Biochemist: What is the target, and where does the binder sit?

Structural biologist: It is a superfamily II DNA helicase from Mycobacteriales, possibly a single domain. The site spans a tryptophan-rich helical surface, nearby strands and the C-terminal tail.

Biochemist: The target sequence is: MADGPVYVVDRVVTRPGRAKDFIDCYLSEYAPGARERGMSLRAILVSPPIWFTDQTNTVTITWTLPDARAWWEMTWKGRPDASVGQWWDGVAALICTRSRSVAAAPEDVDGLCDV

The starting antibody Fv is: VH: QITLKESGPTLVKPTQTLTLTCTFSGFVLRNILIIVSWIRQPPGKALEWLASINSFDMKLNNPSLKSRLTVTKDTSKNQVVLTMTNMDPVDTATYYCARTFVITDDEKKMDIWGQGTLVTVSS VL: DIQMTQSPSSLSTSVGDRVTITCRASQDIYGYLAWYQQKPGKAPKLLIYAADKLQSGVASRFSGSGSGTDFTFTISSLQPEDVATYFCQQSFSNAWTFGQGTKLEIK

In silico complex, binder last:
Amino acid sequence: MADGPVYVVDRVVTRPGRAKDFIDCYLSEYAPGARERGMSLRAILVSPPIWFTDQTNTVTITWTLPDARAWWEMTWKGRPDASVGQWWDGVAALICTRSRSVAAAPEDVDGLCDV
Amino acid sequence: QITLKESGPTLVKPTQTLTLTCTFSGFVLRNILIIVSWIRQPPGKALEWLASINSFDMKLNNPSLKSRLTVTKDTSKNQVVLTMTNMDPVDTATYYCARTFVITDDEKKMDIWGQGTLVTVSS
Amino acid sequence: DIQMTQSPSSLSTSVGDRVTITCRASQDIYGYLAWYQQKPGKAPKLLIYAADKLQSGVASRFSGSGSGTDFTFTISSLQPEDVATYFCQQSFSNAWTFGQGTKLEIK
């Protein structure tokens, strides 16, 4: 299989006024484990680019893995440790919704998702 | 149309080794988003996951059975093979293969199942 | 292993009734739960994944809810073709486990 980078994107809608708190917890508490699982932090973006006190922000975090094998290794190992799920539970008070997606550059898609 | 079909012996004697083949069409195991799994169901009992294999030949086995289970694939034939050693009458069950679609590293769904094959283990 | 306990083990009710089946996990599985329908002599059919997402091609009378350890499966208006056994399944751990099933019948 041709192997380009695989991306993991977290999209988090934070509760009103809580975006900074969420980002601080994410970077100090979640990110070290994510790096141990093989992900490299590529970007964190706040939308709109205003620290609201009484409205929600959307925080988008993009991670990379070097190839599909690395992504599979993380995927099969990412659930043996209940602490990953516990972390998301522990920050539930800071967020309204969250989702995660797997992505690739358009030129890499054919090599990854042959049907 | 996506299909999976289990084939192999329907009667096995205690201590023998069971070999089952899952043949599938409508998808290929080269796809990063696909897992093929084996699940069994003893008559009147709950489903029990046995083993899974992905496009990179990475495998997971049910820890309670892992010394007895081997799962392999033949991508060119669209086949996954389960081998289970030292069969016992308690292993009598319908054996299914199923496709799991990987939506994200966190979210998976076992969306297509084979029809199943009953394997009876008796003297 | 994460144990999945379903309630009730069997249920008999009338066409048009609302049916509720529950599933409890022995530990937090967040939202990693699926519901299956299995008719006699047939393979399981996926109805609900990720606790509350309806699988493509599945009737809208089926729904799921819950998170953490307690999950609910609902048929809003029972139809004759819904006679089956229903199973929950967790996919949080590497060792996937299923509930023991709920047999649904029509009075």
């Amino acid at each position: 299989m041709a192997d380009g980078p695989v991306y993991v994107v977290d999209r988090v809608v934070t509760r009103p006024g809580r975006a900074k708190d969420f980002i601080d917890c994410y970077l100090s508490e979640y990110a070290p484990g994510a790096r141990e699982r093989g992900m490299s932090l590529r970007a964190i973006l706040v939308s709109p680019p205003i620290w609201f006190t009484d409205q929600t922000n959307t925080v988008t975090i993009t991670w990379t893995l070097p190839d599909a094998r690395a992504w599979w290794e993380m995927t099969w190992k990412g659930r043996p440790d209940a602490s990953v799920g516990q972390w998301w539970d522990g920050v539930a008070a800071l967020i309204c919704t969250r989702s995660r997606s797997v992505a690739a550059a358009p030129e890499d898609v054919d090599g990854l998702c042959d049907v | 149309q996506i299909t999976l079909k289990e084939s192999g012996p329907t009667l096995v004697k205690p201590t023998q080794t069971l070999t089952l083949t899952c043949t599938f069409s409508g998808f290929v195991l080269r796809n990063i988003l696909i897992i093929v799994s084996w699940i069994r169901q003893p008559p009147g009992k709950a489903l029990e996951w046995l083993a899974s294999i992905n496009s990179f030949d990475m495998k997971l086995n049910n820890p309670s059975l892992k010394s007895r289970l081997t799962v392999t694939k033949d991508t060119s034939k669209n086949q996954v093979v389960l081998t289970m050693t030292n069969m016992d009458p308690v292993d009598t069950a319908t054996y299914y293969c199923a496709r799991t679609f990987v939506i994200t590293d966190d979210e998976k769904k076992m969306d297509i199942w084979g029809q199943g094959t009953l394997v009876t283990v008796s003297s | 292993d994460i144990q999945m306990t379903q309630s009730p083990s069997s249920l008999s009710t009338s066409v048009g009734d609302r049916v509720t089946i529950t599933c409890r996990a022995s530990q937090d599985i967040y939202g990693y739960l699926a519901w299956y329908q299995q008719k006699p002599g047939k393979a399981p059919k996926l109805l609900i994944y990720a606790a509350d997402k309806l699988q493509s091609g599945v009737a809208s009378r089926f729904s799921g809810s819950g998170s953490g350890t307690d999950f609910t499966f609902t048929i809003s208006s029972l139809q004759p073709e819904d006679v089956a056994t229903y199973f929950c399944q967790q996919s949080f751990s590497n060792a996937w486990t299923f509930g023991q099933g709920t047999k649904l019948e029509i009075k």

Structural biologist: All structures and binding effects here are computed, with nothing measured. H: and L: mark the binder's heavy and light chains, each numbered sequentially; unprefixed residues are the target's.

Biochemist: How would binding shift with H:V28A?

Structural biologist: It is predicted not to shift. In CDR-H1, valine only grazes Asp114 and Val115, and alanine still rests against Asp114, so the extra bulk seems dispensable.

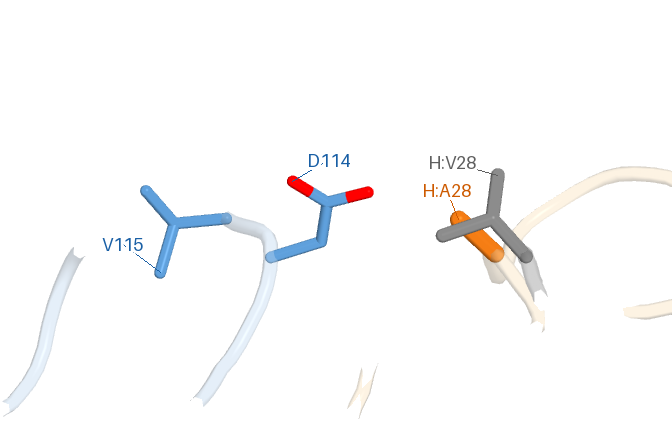
H:V28A beside Asp114 and Val115, with the old side chain gray, the new one orange and target residues blue. The close-ups each come from a single predicted structure, whose polar contacts are dashed; a bond that most other predictions lack is treated as absent in the text.

Biochemist: What happens if H:V102P/H:D105S goes in?

Structural biologist: Predicted binding decreases. In CDR-H3, H:Val102 touches Trp71 and Trp72, while H:Asp105 meets Trp71, Met74 and Thr75 and salt-bridges Arg100. The variant cannot be placed reliably, so lost charge pairing and a proline-distorted loop are only possibilities.

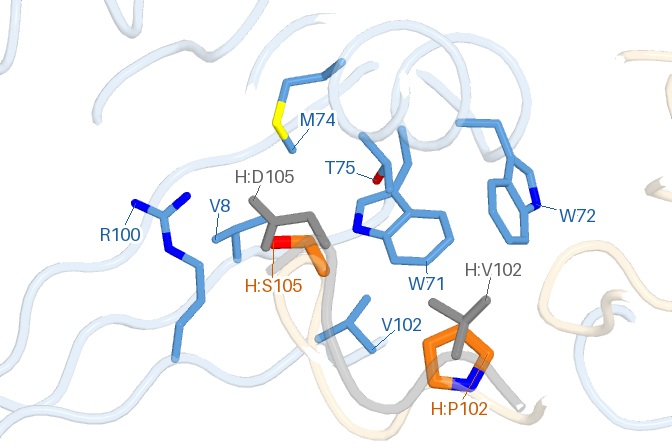
H:V102P/H:D105S with Trp71, Trp72, Met74, Thr75 and Arg100.

Biochemist: Should L:Y32W bind worse than the current lead, still the starting design?

Structural biologist: No, it is expected to bind about the same. Neither ring makes a lasting target contact from this CDR-L1 position.

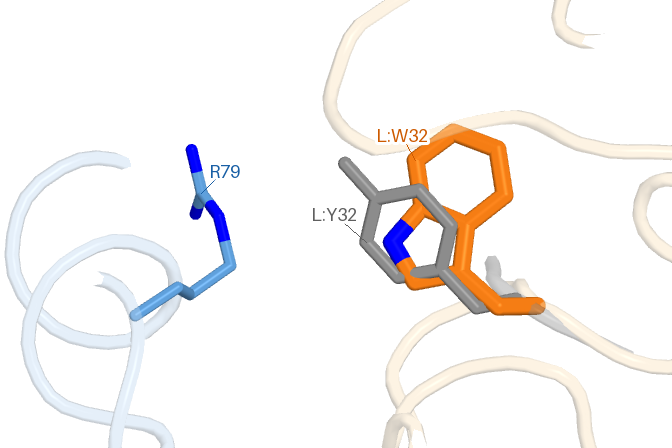
L:Y32W shown with Arg79.

Biochemist: How would binding respond to H:D106E?

Structural biologist: It is predicted to strengthen, making this the current lead. The CDR-H3 aspartate pairs with Arg79, whereas glutamate forms salt bridges with Arg98 and Arg100. Its extra methylene probably brings those strand arginines within reach.

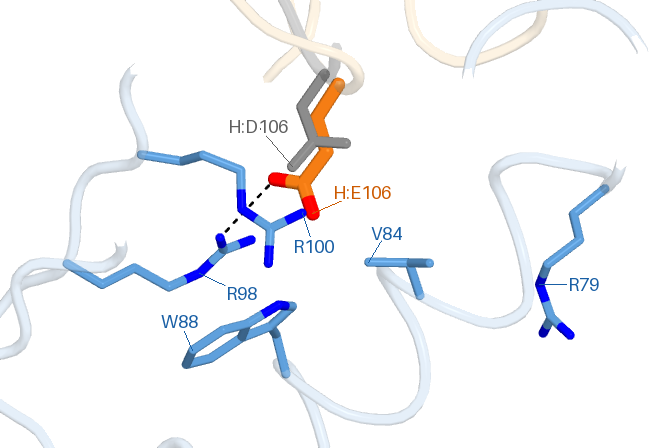
H:D106E among Arg79, Arg98 and Arg100.

Biochemist: Suppose H:K108W is added. What happens?

Structural biologist: Modelled binding increases, and the substitution stays. Lysine has no stable partner here in CDR-H3, but tryptophan lies against Thr75, Trp76 and Arg79, and L:Tyr32 and L:Phe92 also gain contact with Arg79. The ring plausibly fills space while removing a positive charge near that arginine.

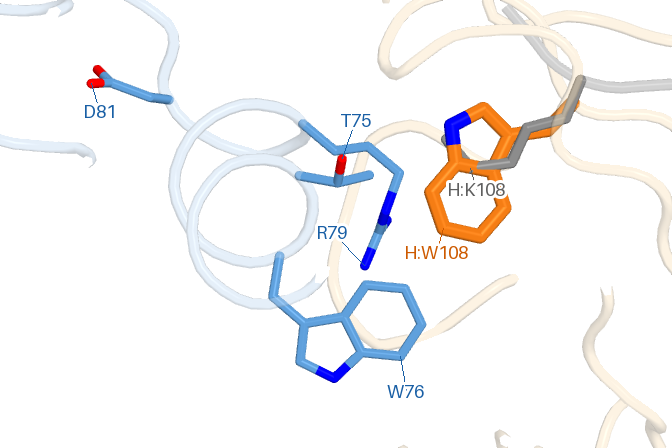
H:K108W with Thr75, Trp76 and Arg79.

Biochemist: Should H:I32M bind worse than the current lead?

Structural biologist: No, it is predicted to bind better and is carried forward. Both CDR-H1 residues touch Val6, Ala68, Trp71 and Leu112. Methionine gives up Cys113 but adds a backbone hydrogen bond to Trp72, while H:Arg30 and H:Asn31 gain bonds to the Asp114 backbone. Its flexibility may help the loop settle.

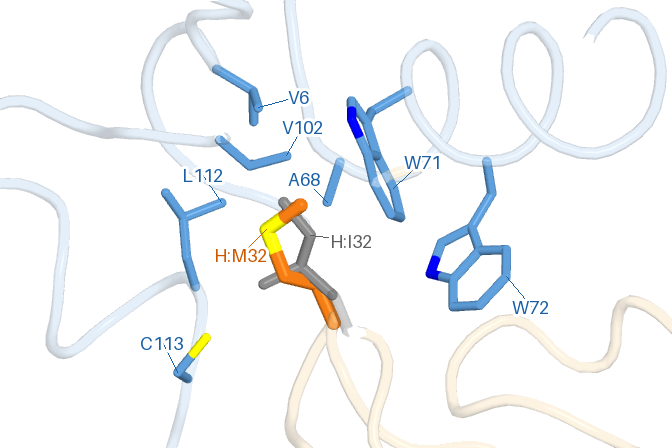
H:I32M with Val6, Ala68, Trp71, Trp72, Leu112 and Cys113.

Biochemist: How would H:F56V change binding?

Structural biologist: Hardly at all, by prediction, so phenylalanine stays. Valine loses Met1 and Ala2 but keeps this CDR-H2 position's contacts with Ala68, Arg69 and Trp72, which may be enough.

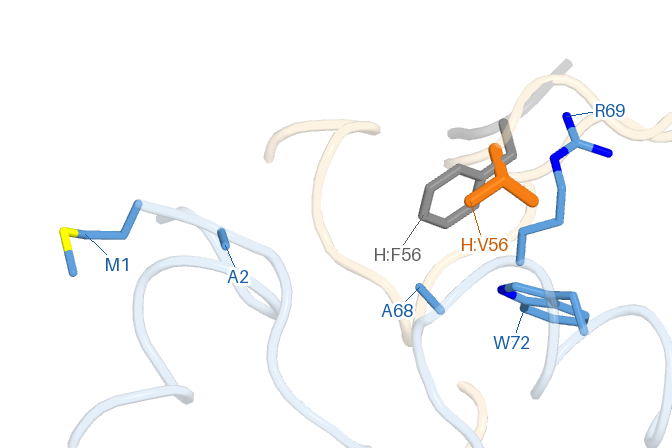
H:F56V with Met1, Ala2, Ala68, Arg69 and Trp72.

Biochemist: What happens with H:R30S?

Structural biologist: Computed binding stays put, as does the current lead. Arginine lies against Met1 and Asp114. Serine hydrogen-bonds to Asp114, and the backbone pairing moves from Asp114 to Val115, apparently an even trade.

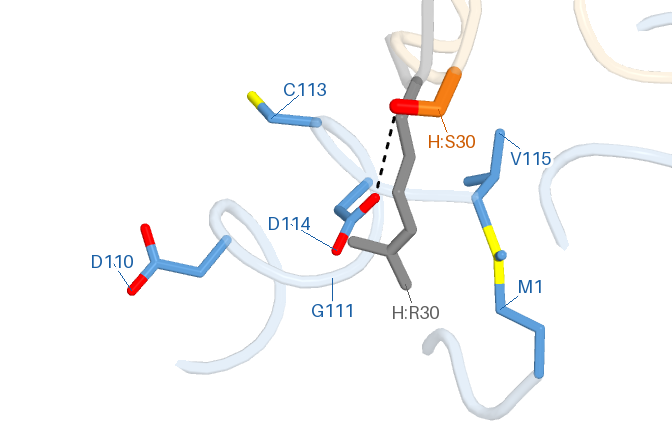
H:R30S near Met1, Asp114 and Val115.

Biochemist: Should the L:S91D variant bind worse?

Structural biologist: No, better binding is expected, and it becomes the current lead. This CDR-L3 position keeps its backbone hydrogen bond to Arg79 and adds a salt bridge to it. A carboxylate probably suits an arginine now surrounded by binder rings.

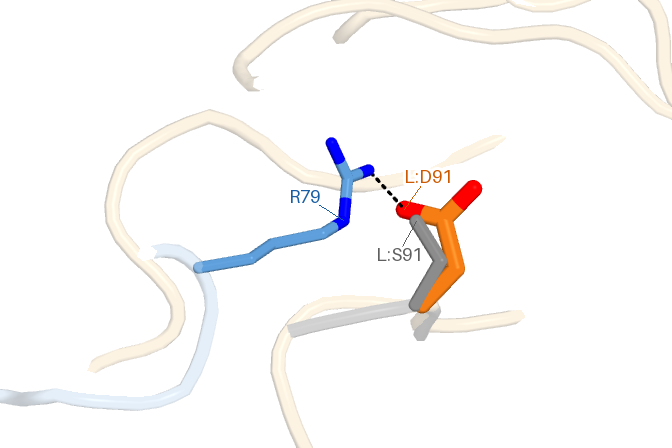
L:S91D beside Arg79.

Biochemist: How would binding shift with L:Y30S?

Structural biologist: No real shift is predicted. The CDR-L1 tyrosine touches Gly85 and Asp89 and hydrogen-bonds to the Ala82 backbone; serine merely brushes Gly85. Meanwhile, L:Asp28 trades its unfavorable closeness to Asp89 for a hydrogen bond with Gln86.

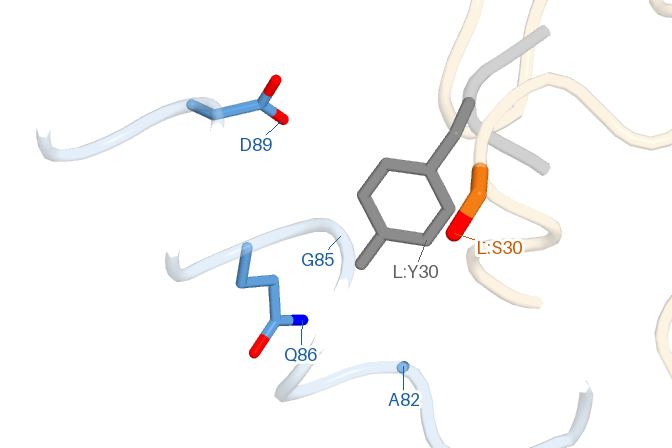
L:Y30S with Ala82, Gly85, Gln86 and Asp89.

Biochemist: And if L:Y30G goes in instead?

Structural biologist: Modelled binding holds level, and tyrosine remains. Glycine keeps none of the ring's contacts, so both variants suggest this edge contributes little.

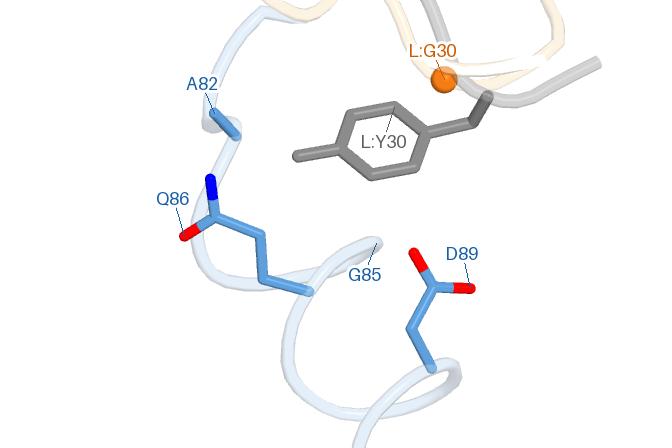
L:Y30G with Ala82, Gly85 and Asp89.

Biochemist: Should H:F56E bind worse than the current lead?

Structural biologist: No, the prediction is about the same, and it is not kept. Glutamate meets Ala68, Arg69 and Trp72 as phenylalanine does, with a backbone hydrogen bond to Arg69 but no salt bridge. As with valine, a ring seems unnecessary.

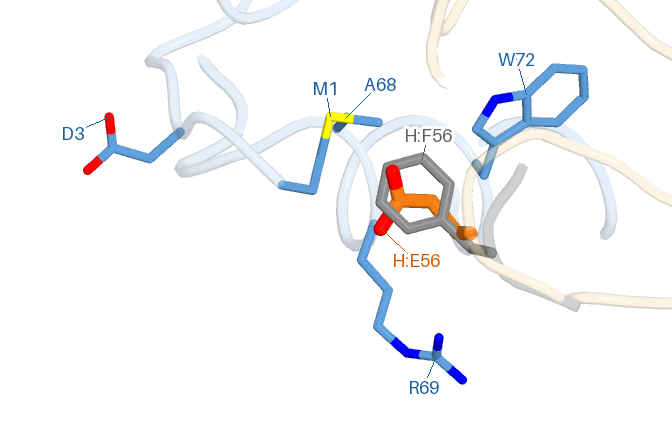
H:F56E with Ala68, Arg69 and Trp72.

Biochemist: How would binding respond to L:Y32W/L:D91W?

Structural biologist: It is predicted to weaken, so both are dropped. Either ring at L:32 touches Arg79, but L:Trp91 forfeits the salt bridge, and Arg79 exchanges hydrogen bonds with CDR-H3 for new ones with CDR-L3. Lost charge is the likelier cause, although L:Y32W alone is neutral only in a different background.

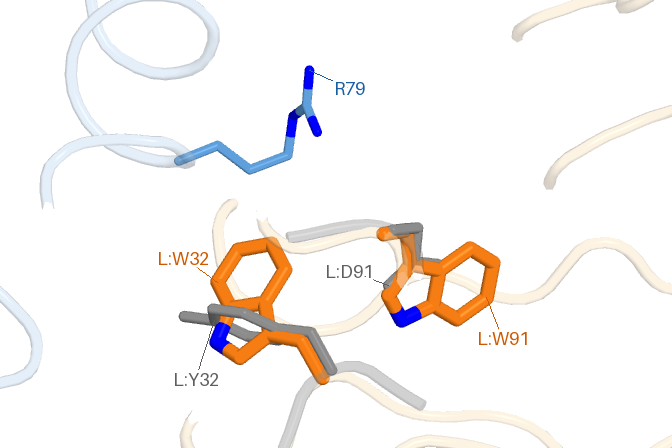
L:Y32W/L:D91W around Arg79.

Biochemist: What happens on introducing H:R30H?

Structural biologist: Expected binding is about unchanged, so arginine stays. Histidine loses the salt bridge that arginine makes with Asp114 in the current lead but preserves their backbone pairing. Together with serine, that suggests charge matters little here.

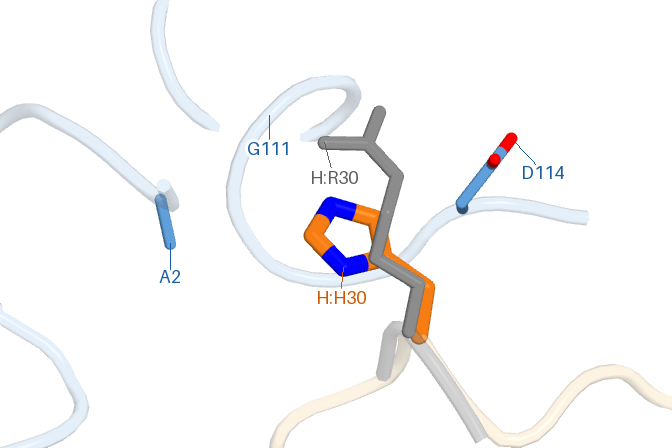
H:R30H with Ala2, Gly111 and Asp114.

Biochemist: Should H:E107I/H:W108F bind worse than the current lead?

Structural biologist: No, it is predicted to bind better, and both are kept. Isoleucine skims Arg79 just as glutamate does, and phenylalanine retains tryptophan's contacts with Trp72, Thr75, Trp76 and Arg79. Elsewhere, H:Met58 gains Arg69, while H:Thr104 loses Ser101 and Val102. These contacts do not explain the gain, and neither substitution can be credited alone.

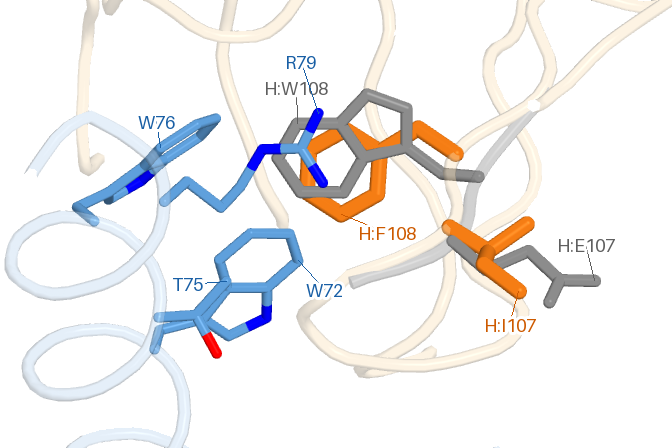
H:E107I/H:W108F with Trp72, Thr75, Trp76 and Arg79.

Biochemist: Which design ranks highest overall?

Structural biologist: That variant, predicted to bind far better than the start. It carries H:I32M/H:D106E/H:E107I/H:K108F/L:S91D, and its sequence is: VH: QITLKESGPTLVKPTQTLTLTCTFSGFVLRNMLIIVSWIRQPPGKALEWLASINSFDMKLNNPSLKSRLTVTKDTSKNQVVLTMTNMDPVDTATYYCARTFVITDEIFKMDIWGQGTLVTVSS VL: DIQMTQSPSSLSTSVGDRVTITCRASQDIYGYLAWYQQKPGKAPKLLIYAADKLQSGVASRFSGSGSGTDFTFTISSLQPEDVATYFCQQDFSNAWTFGQGTKLEIK

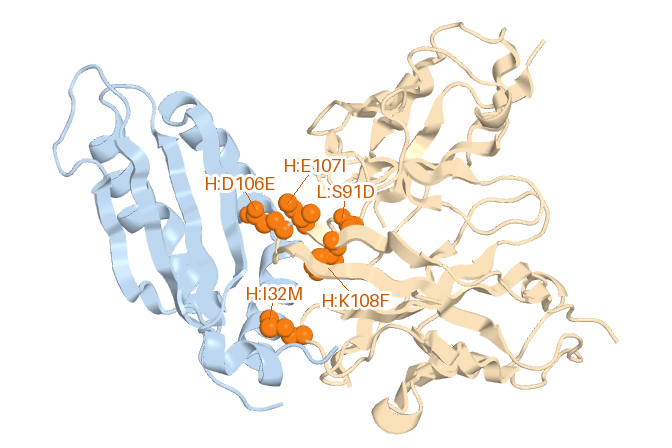
The final complex, with the target pale blue, the binder pale orange and side chains that differ from the start as orange spheres.

Biochemist: So what does this target want from a binder?

Structural biologist: The predictions favor a hydrophobic center with acids placed against the target's arginines. That means methionine at H:32 beside Trp71 and Leu112, and an aromatic at H:108 against Thr75, Trp76 and Arg79, best as phenylalanine together with H:Ile107. H:Ile35, H:Met58 and H:Leu60 cover the Trp72 and Trp76 surface, though no variant tests them. Glutamate at H:106 reaches Arg98, and aspartate at L:91 pairs with Arg79.

Positions H:28, H:30, H:56 and L:30 tolerate the substitutions tried without predicted benefit. The changes to avoid are proline at H:102 combined with serine at H:105, and paired tryptophans at L:32 and L:91; each pair removes an acid that partners a target arginine.